Student: I have an antibody Fv and its target, the MerP protein from Bacteroidota, or possibly one domain of it.

Target: MVFICTALFFLPANVYGQKKKNEDTIKIKTSAICGMCKTRIEKAMAFEKGVKDVSLDDKTKVLTLVYKPSKTNPETLRNAVTKIGYDADDKPADPVAYDKLPPCCKKGNEAH

Starting design: VH: EVQLVESGGGLIQPGGSLRLSCVVSGFTVNNYFMSWIRQAPGKGLEWVSVIFLSGTIYYADSVKGRFTISRDSSQNTLYLQMNSLRAEDTAVYYCARGLGELDAWGQGTLVTVSS VL: DIQMTQSPSPLSASVGDRVTITCQASQDIDDRLNWYQQKPGKAPKLLIHDADYLQAGVPSRFSGSGSGTDFTFTISSLQPEDIATYYCQQTGTEQQTFGGGTKVEIK

In silico complex, binder last:
């Protein structure tokens, strides 16, 4: 009985992406295909209004954003991804932004 | 409870190298953006570098190619490797928690680059 | 790089005075501006983030306002412990930049 309490103490909050007060999390499937895409997306989204944390998973191409709901919302965040030139869930990339991507970041050059 | 303690500063000749350390407590270094900020004596603040939770890294243009930010979660420590040091790198170097909202700071370590 | 022009510098005021510090950005940074206080020999302390949001534990006499290119930091009633240099910081670009600082002194 007593020893069970010490095991519960070992669930470190830092293993989960714990939400901070007045923060929310969204996951967005992107059309990222290379390491340059990861850097581009993370760089742009880190400076998006209301974004507190950004991480793109190299394998799944899923972008995780921690954000302040008082400053932004999921649709605004998806739109921001499309304006960088990447698909955001079902929302297609802005074609002008897509055309400005380096060749290694365009569909049909997927050699990774 | 949150504490950041820089070390590794000192006097070095131009072209030399130093590695700064920032031991953090009260949080895990890998769970936050971590930044280096510097302040030349009697001058204002200058952003140097940031490392993201994901490991994505940015540098100020003035230090690109010479400085390397890194971290070691097992020692809960942030590092700044400074190579090819110049006189204009003379400053107090602060580690700070955050990307732009720098909500916790160390007390700084002085780096002096002089012949 | 975005230039941040901070004024006045320096500033002398009496205890109880309303103190106003301004920051101008060379381009639109929306509300991506922070304010820091630095006392002599100490590290900076974040007071205000995103132009007008007070950090927890910061006294309510401190406030910020503005968006776009023009930002204001106000101390509604200057206290002796508010003697410090105050810095603005833009965070709207990867090359973050600070204002030159405003040293606030009691006259």
């Amino acid at each position: 009985m007593v020893f069970i309490c010490t095991a519960l103490f070992f669930l470190p909050a830092n293993v989960y992406g714990q939400k901070k007060k007045n923060e929310d999390t969204i996951k967005i499937k992107t059309s990222a295909i290379c390491g340059m895409c990861k850097t581009r997306i993370e760089k742009a989204m880190a400076f998006e209004k209301g974004v507190k944390d950004v991480s793109l998973d190299d394998k799944t191409k899923v972008l995780t954003l921690v954000y302040k709901p008082s400053k932004t919302n999921p649709e605004t965040l998806r739109n921001a991804v499309t304006k960088i030139g990447y698909d955001a869930d079902d929302k297609p990339a802005d074609p002008v932004a897509y055309d400005k991507l380096p060749p290694c970041c365009k569909k049909g050059n997927e050699a990774h | 409870e949150v504490q950041l303690v820089e070390s590794g500063g000192g006097l070095i000749q131009p072209g030399g190298s130093l590695r700064l350390s920032c031991v953090v407590s009260g949080f895990t270094v890998n769970n936050y953006f971590m930044s280096w900020i510097r302040q030349a004596p009697g001058k204002g603040l200058e952003w140097v570098s940031v490392i993201f939770l994901s490991g994505t890294i940015y540098y100020a243009d003035s230090v690109k190619g010479r400085f390397t930010i890194s971290r070691d979660s097992s020692q809960n420590t942030l590092y700044l490797q400074m190579n090819s040091l110049r006189a204009e790198d003379t400053a107090v170097y602060y580690c700070a928690r955050g990307l732009g909202e720098l909500d916790a700071w160390g007390q700084g370590t002085l780096v002096t680059v002089s012949s | 790089d975005i230039q941040m022009t901070q004024s006045p510098s320096p500033l002398s005021a009496s205890v109880g005075d309303r103190v106003t510090i301004t920051c101008q950005a060379s381009q639109d940074i929306d509300d991506r501006l922070n304010w820091y206080q630095q006392k002599p020999g100490k590290a900076p302390k974040l007071l205000i983030h995103d132009a007008d949001y007070l950090q927890a534990g910061v006294p309510s006499r401190f406030s910020g306002s503005g968006s776009g290119t023009d930002f204001t930091f106000t101390i509604s009633s200057l206290q002796p412990e508010d003697i410090a240099t105050y810095y603005c910081q833009q965070t709207g670009t990867e090359q973050q930049t600070f204002g030159g600082g405003t040293k606030v002194e009691i006259k």

How does it sit?

Tutor: All structures and outcomes here come from computation, not experiment, and numbering runs sequentially along each chain. The heavy chain's second loop lies against the target helix bearing Glu42, Lys43 and Ala46, while light Glu94 rests on target Phe47. Heavy Glu101, light Asp30 and light Asp50 form salt bridges with target Lys52, Lys49 and Lys68, respectively. We compare each mutant with the parent, the best design so far.

Student: Heavy Tyr58 lies against target Lys43 and hydrogen-bonds to its backbone. After Y58L, how well does the antibody bind?

Tutor: Far better, by prediction, so this becomes the parent. Leucine gives up the hydrogen bond but touches both target Lys43 and Phe47. A compact, greasy side chain probably fits better between the lysine's hydrocarbon stem and the ring.

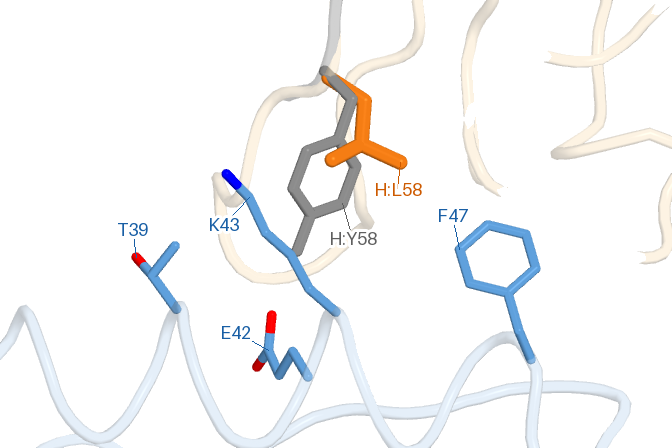
Heavy Y58L near target Lys43 and Phe47, with the old side chain gray, the new one orange and target residues blue. These views use one predicted model apiece and draw its polar contacts as dashes; the text goes by what most predictions agree on, which may be fewer bonds.

Student: Does heavy L58M, replacing that leucine, bind more tightly?

Tutor: No, it is predicted to bind just as tightly, and leucine stays. Methionine, similarly sized and nonpolar, keeps the same contacts. Light Glu94 gains a salt bridge to target Lys43, without evident benefit.

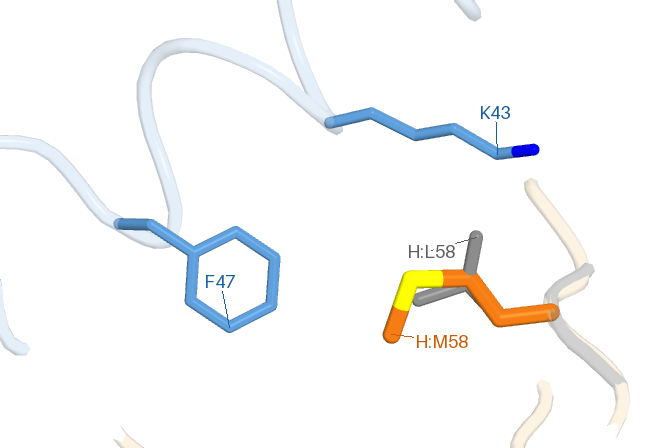
Heavy L58M beside target Lys43 and Phe47.

Student: Take heavy N30D + L58Y with light Q55H + Q96R. Of the old residues, only Leu58 steadily touches the target. Will binding be looser?

Tutor: Yes, far looser in the prediction, with no reliable pose. Restoring tyrosine may contribute, but the other replacements cannot be cleared.

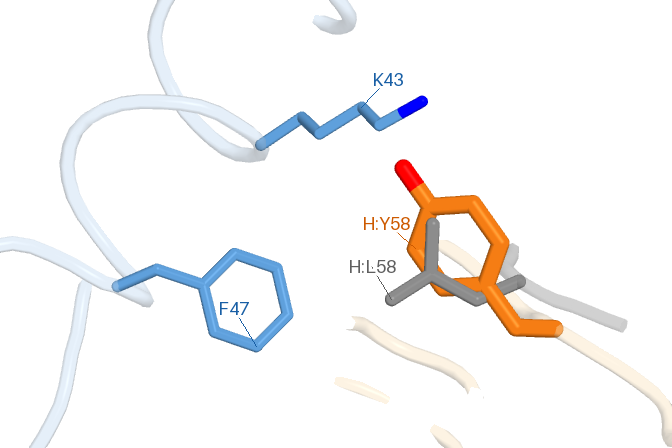
Heavy L58Y with target Lys43 and Phe47.

Student: Is heavy L58W alone, at that same Lys43 and Phe47 patch of the target, a stronger or weaker binder?

Tutor: A much weaker one, computationally, and it cannot be placed with confidence. Tryptophan is presumably too bulky, so hydrophobicity alone is not enough.

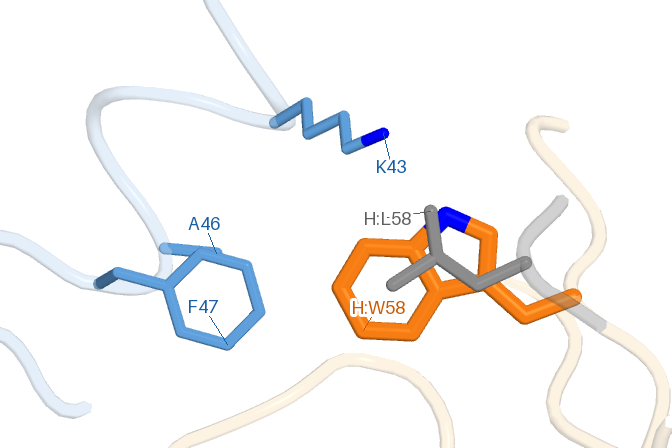
Heavy L58W near target Lys43, Ala46 and Phe47.

Student: Heavy Ser54 and Thr56 hydrogen-bond to target Glu42, light Glu94 touches target Phe47, and light Tyr53 has no steady contact. Is heavy S54N + T56D with light Y53L + E94S likely to be stickier?

Tutor: No, likely less sticky. Heavy Asn54 keeps a bond to Glu42, but heavy Asp56, though bonded to target Thr39, puts a negative charge beside that glutamate. Light Asp30 and Asp31 also lose salt bridges. Repulsion is a plausible cause, though not isolated.

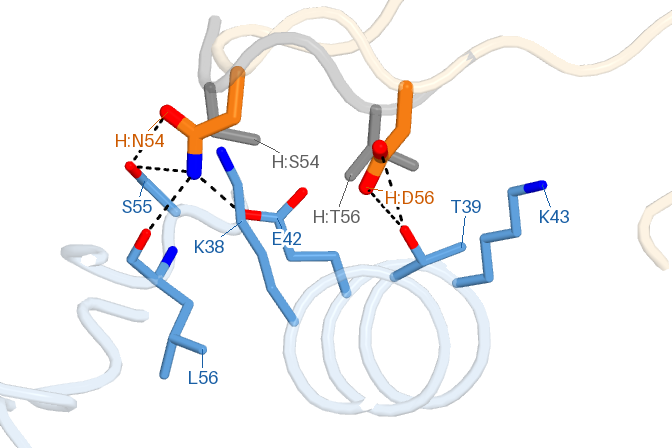
Heavy T56D + S54N around target Lys38, Thr39 and Glu42.

Student: Light Thr93 only grazes target Phe47. How would T93E fare?

Tutor: Likely on par with the parent, which stays. Glutamate also just brushes the ring and finds no charged partner.

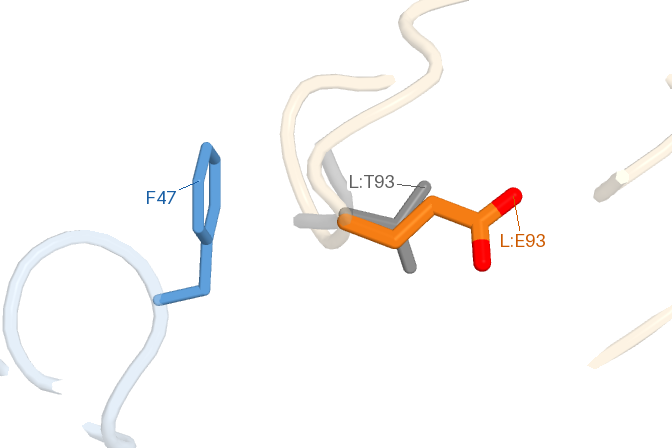
Light T93E near target Phe47.

Student: Heavy Gly100, in the third loop, makes no lasting contact. How well does G100W bind?

Tutor: Probably better, and it is the new parent. Tryptophan hydrogen-bonds to the target's Ala46 backbone and lies against Ala46, Lys52 and Asp53. It seems to fill space that glycine leaves empty, outweighing some packing lost by heavy Phe33 and light Arg32.

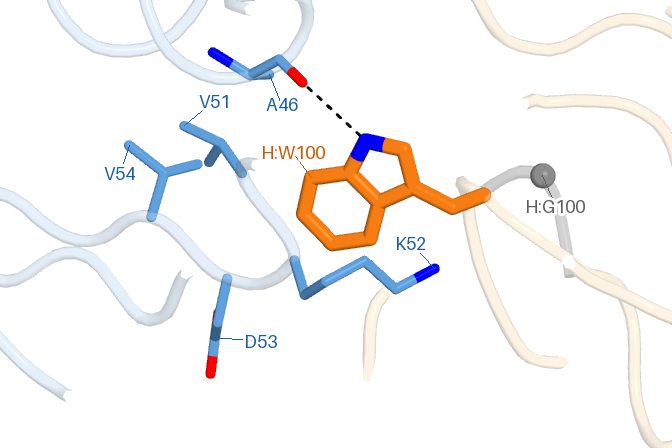
Heavy G100W with target Ala46, Lys52 and Asp53.

Student: Heavy Phe52 covers target Glu42, Ala46 and Val54. Does F52T bind more tightly?

Tutor: No, the prediction is much looser binding, without a dependable pose. Threonine is probably too small to cover the patch where helix meets strand.

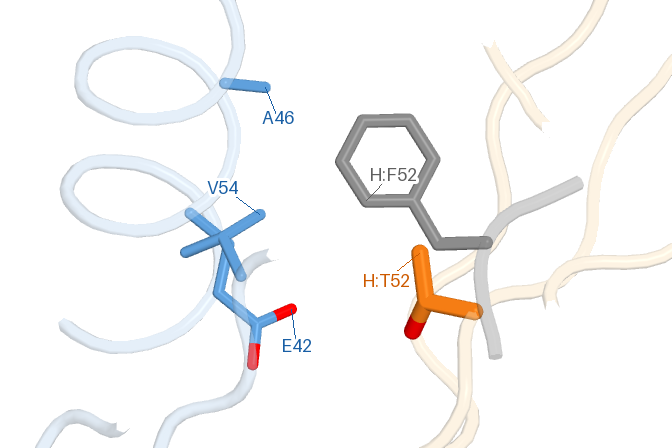
Heavy F52T with target Glu42, Ala46 and Val54.

Student: What about heavy F33L with light H49Y + D50S + E94M? Phe33 skims target Asp53 and Val54, and His49 has no steady contact. Asp50 pairs with target Lys52 and Lys68, and Glu94 with target Lys43 while touching Phe47. Will the hold be weaker?

Tutor: Yes, it is expected to be far weaker, and no convincing pose emerges. Removing acids that face lysines is a reasonable suspect, but no replacement is tested alone.

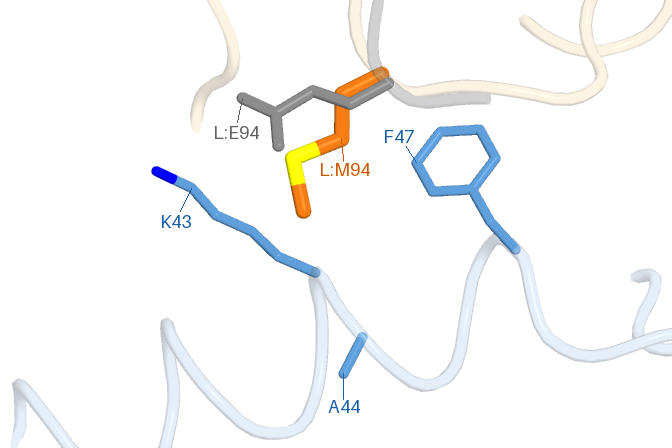
Light E94M near target Lys43 and Phe47.

Student: Consider heavy F33M + T56V + L58I with light E94S. Thr56 touches target Thr39 and bonds to Glu42, and the others sit as before. Stronger or weaker?

Tutor: Weaker, as modelled. Heavy Met33 and Ile58 keep their predecessors' contacts. Heavy Val56 packs more widely along the helix but cannot hydrogen-bond to Glu42, and light Ser94 loses the bridge to Lys43. Those polar losses may explain it.

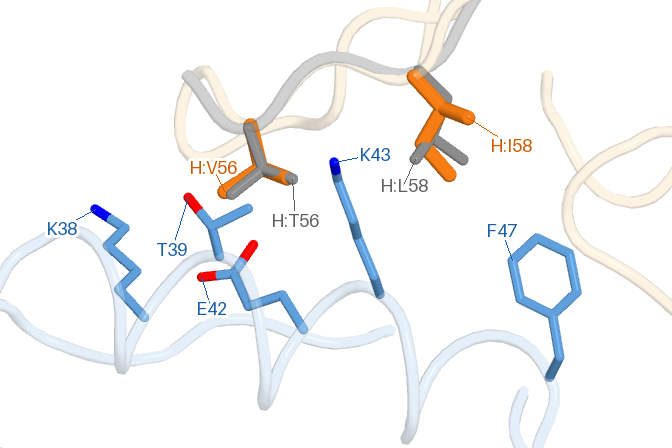
Heavy T56V + L58I along target Thr39, Glu42, Lys43 and Phe47.

Student: Is heavy F33Y + L53I + W100Y with light T91V stickier? Phe33 skims the target strand, Trp100 bonds to target Ala46, Leu53 has no steady contact, and Thr91 grazes target Phe47.

Tutor: Yes, likely stickier, and all four replacements pass into the parent. Heavy Tyr33 hydrogen-bonds to target Asp53 and the Val54 backbone. Heavy Tyr100 keeps the Ala46 bond and packs against Ala46, Val51 and Lys52. Heavy Ile53 and light Val91 make only glancing contact. The hydroxyl on Tyr33 is an attractive explanation, but the credit belongs to the set.

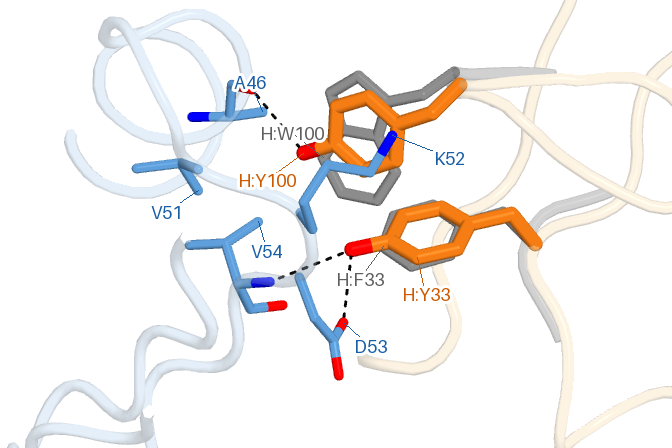
Heavy W100Y + F33Y with target Ala46, Val51, Lys52, Asp53 and Val54.

Student: Light Leu54 makes no steady contact. How would L54I compare?

Tutor: Likely level with the parent, so it is not kept. Isoleucine does not engage the target either.

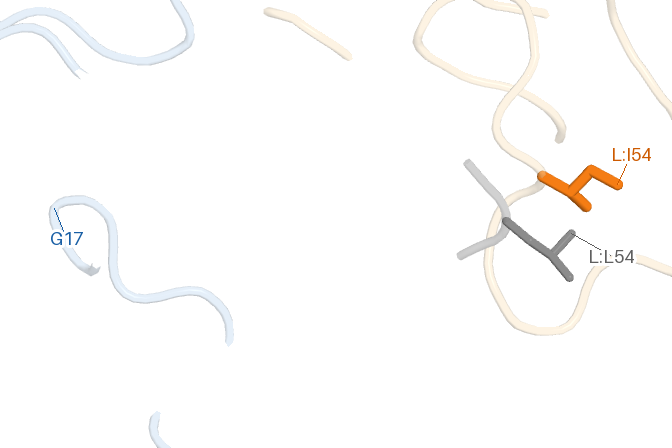
Light L54I with target Gly17.

Student: Heavy Ser54 bonds to target Glu42 and touches Ser55, heavy Leu58 meets target Lys43 and Phe47, and light Val91 and Thr93 brush Phe47. How well does heavy S54G + L58P with light V91I + T93F bind?

Tutor: Probably about as well, leaving the parent unchanged. Heavy Gly54 bonds through its backbone to target Lys38 instead, and heavy Pro58 touches only Lys43, which heavy Thr56 now also reaches. The light replacements remain marginal. Gains and losses may cancel, or the lost contacts may be dispensable.

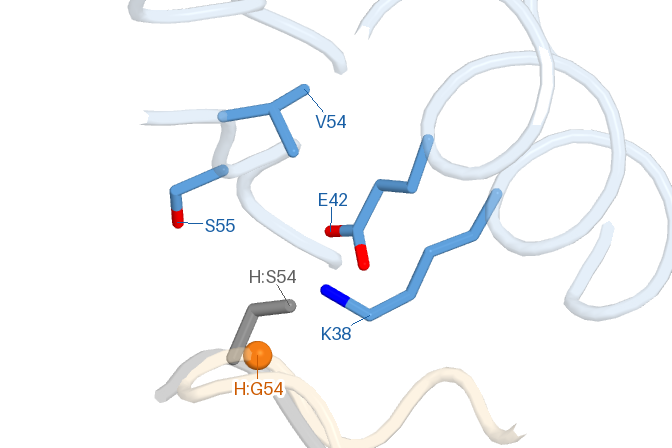
Heavy S54G near target Lys38, Glu42 and Ser55.

Student: Heavy Ile57 lacks a steady contact. Does I57L tighten binding?

Tutor: No, computed binding is about equal, and isoleucine stays. Leucine scarcely reaches target Lys43, so this position seems peripheral.

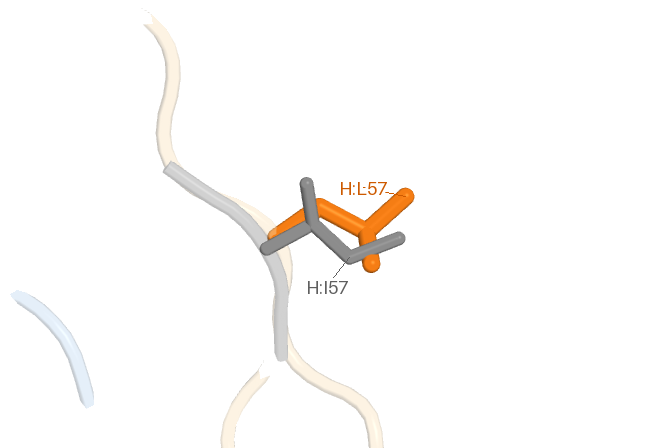
The heavy I57L replacement, with no target residue close enough to draw.

Student: Suppose we make heavy I53L + S54G + L58Y with light D52S. Ile53 grazes target Asp53, Ser54 and Leu58 hold the helix as before, and Asp52 has no steady partner. Will binding loosen?

Tutor: Yes, the model has it looser. Heavy Gly54 hardly contacts the helix, while heavy Tyr58 regains its backbone bond to Lys43 and touches Phe47 too. Given the earlier comparison with leucine, tyrosine is a likely contributor, which suggests fit matters more than merely reaching Phe47.

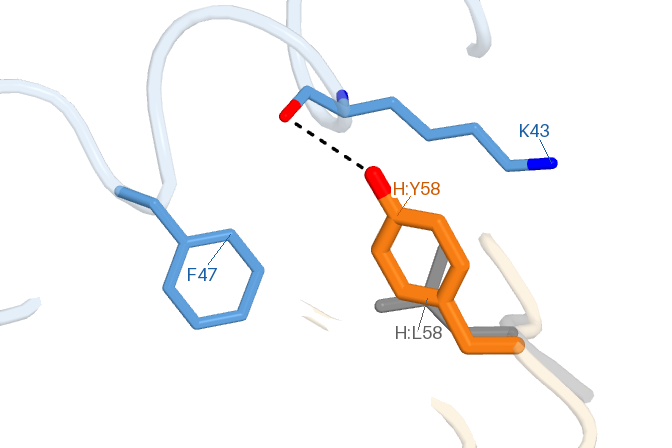
Heavy L58Y against target Lys43 and Phe47.

Student: Heavy Leu99 rests on target Phe47. Is L99R stronger or weaker?

Tutor: Weaker, by prediction. Arginine bonds to the target backbone at Ala46 and Lys52, but the pose shifts. Heavy Tyr33 loses its bond to Asp53, and heavy Tyr100 its bond to Ala46. The new bonds apparently do not repay those losses and the missing nonpolar contact.

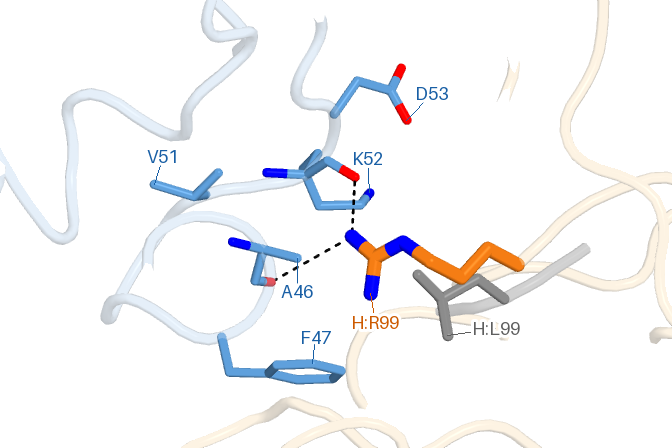
Heavy L99R with target Ala46, Phe47 and Lys52.

Student: Heavy Tyr100 lies on target Ala46, Val51 and Lys52, and light Tyr53 on target Lys19. Light Asp52 and Leu54 have no steady contacts. Is heavy Y100Q with light D52Y + Y53D + L54F stickier?

Tutor: No, likely less sticky. Heavy Gln100 bonds to the Ala46 and Val51 backbone but lacks the ring's packing. Light Asp53 only grazes target Lys68, and light Asp30 and Asp31 lose salt bridges. Losing the ring may matter, though the causes are entangled.

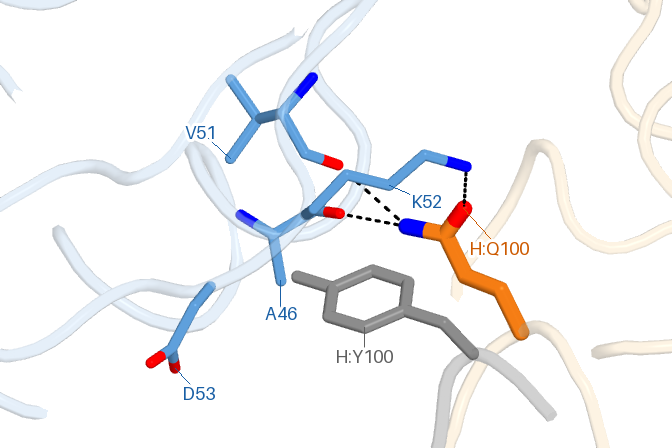
Heavy Y100Q with target Ala46, Val51 and Lys52.

Student: Heavy Glu101 pairs with target Lys52. Light Arg32 touches target Phe47 and bonds to the Glu48 and Val51 backbone. With Leu58 and Tyr100 as described, how would heavy L58Y + Y100S + E101I with light R32K fare?

Tutor: Likely far worse, with no trustworthy pose to inspect. Packing, a salt bridge and backbone bonds are all put at risk together, so blame cannot be assigned.

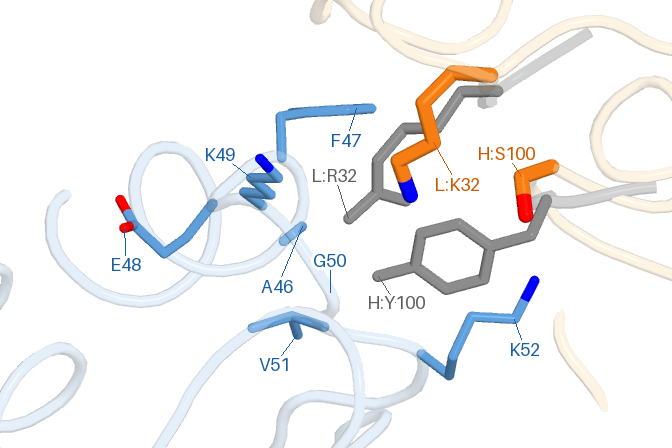
Light R32K and heavy Y100S beside the target stretch from Ala46 to Lys52.

Student: Which design is best overall?

Tutor: The one carrying heavy F33Y + L53I + Y58L + G100Y and light T91V. Its interface is confidently modelled, and it is predicted to bind far better than the start.

Final design: VH: EVQLVESGGGLIQPGGSLRLSCVVSGFTVNNYYMSWIRQAPGKGLEWVSVIFISGTILYADSVKGRFTISRDSSQNTLYLQMNSLRAEDTAVYYCARGLYELDAWGQGTLVTVSS VL: DIQMTQSPSPLSASVGDRVTITCQASQDIDDRLNWYQQKPGKAPKLLIHDADYLQAGVPSRFSGSGSGTDFTFTISSLQPEDIATYYCQQVGTEQQTFGGGTKVEIK

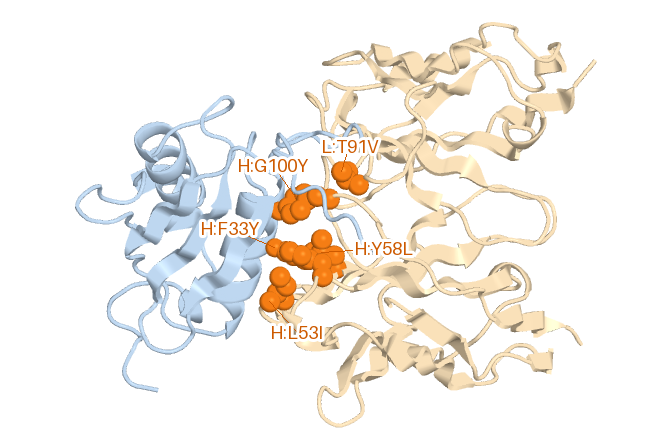
The final complex, with the target pale blue, the binder pale orange and side chains that differ from the start as orange spheres.

Student: What does this target want from a binder?

Tutor: The predictions favor nonpolar cover along its helix: phenylalanine at heavy 52 over Ala46 and Val54, leucine or methionine at heavy 58 by Lys43 and Phe47, and leucine at heavy 99. At heavy 100, they favor an aromatic ring that also hydrogen-bonds to the Ala46 backbone.

With less certainty, since the evidence comes from combined replacements, they favor heavy Tyr33 toward the target strand, heavy Thr56 toward Glu42, and light Arg32 toward the backbone after Phe47. The best design also meets target Lys52, Lys68 and Lys71 with acids: heavy Glu101 and light Asp30, Asp31 and Asp50.

They disfavor bulky rings at heavy 58, threonine at heavy 52 and arginine at heavy 99. Placing an acid beside target Glu42, or removing those that face its lysines, also looks risky.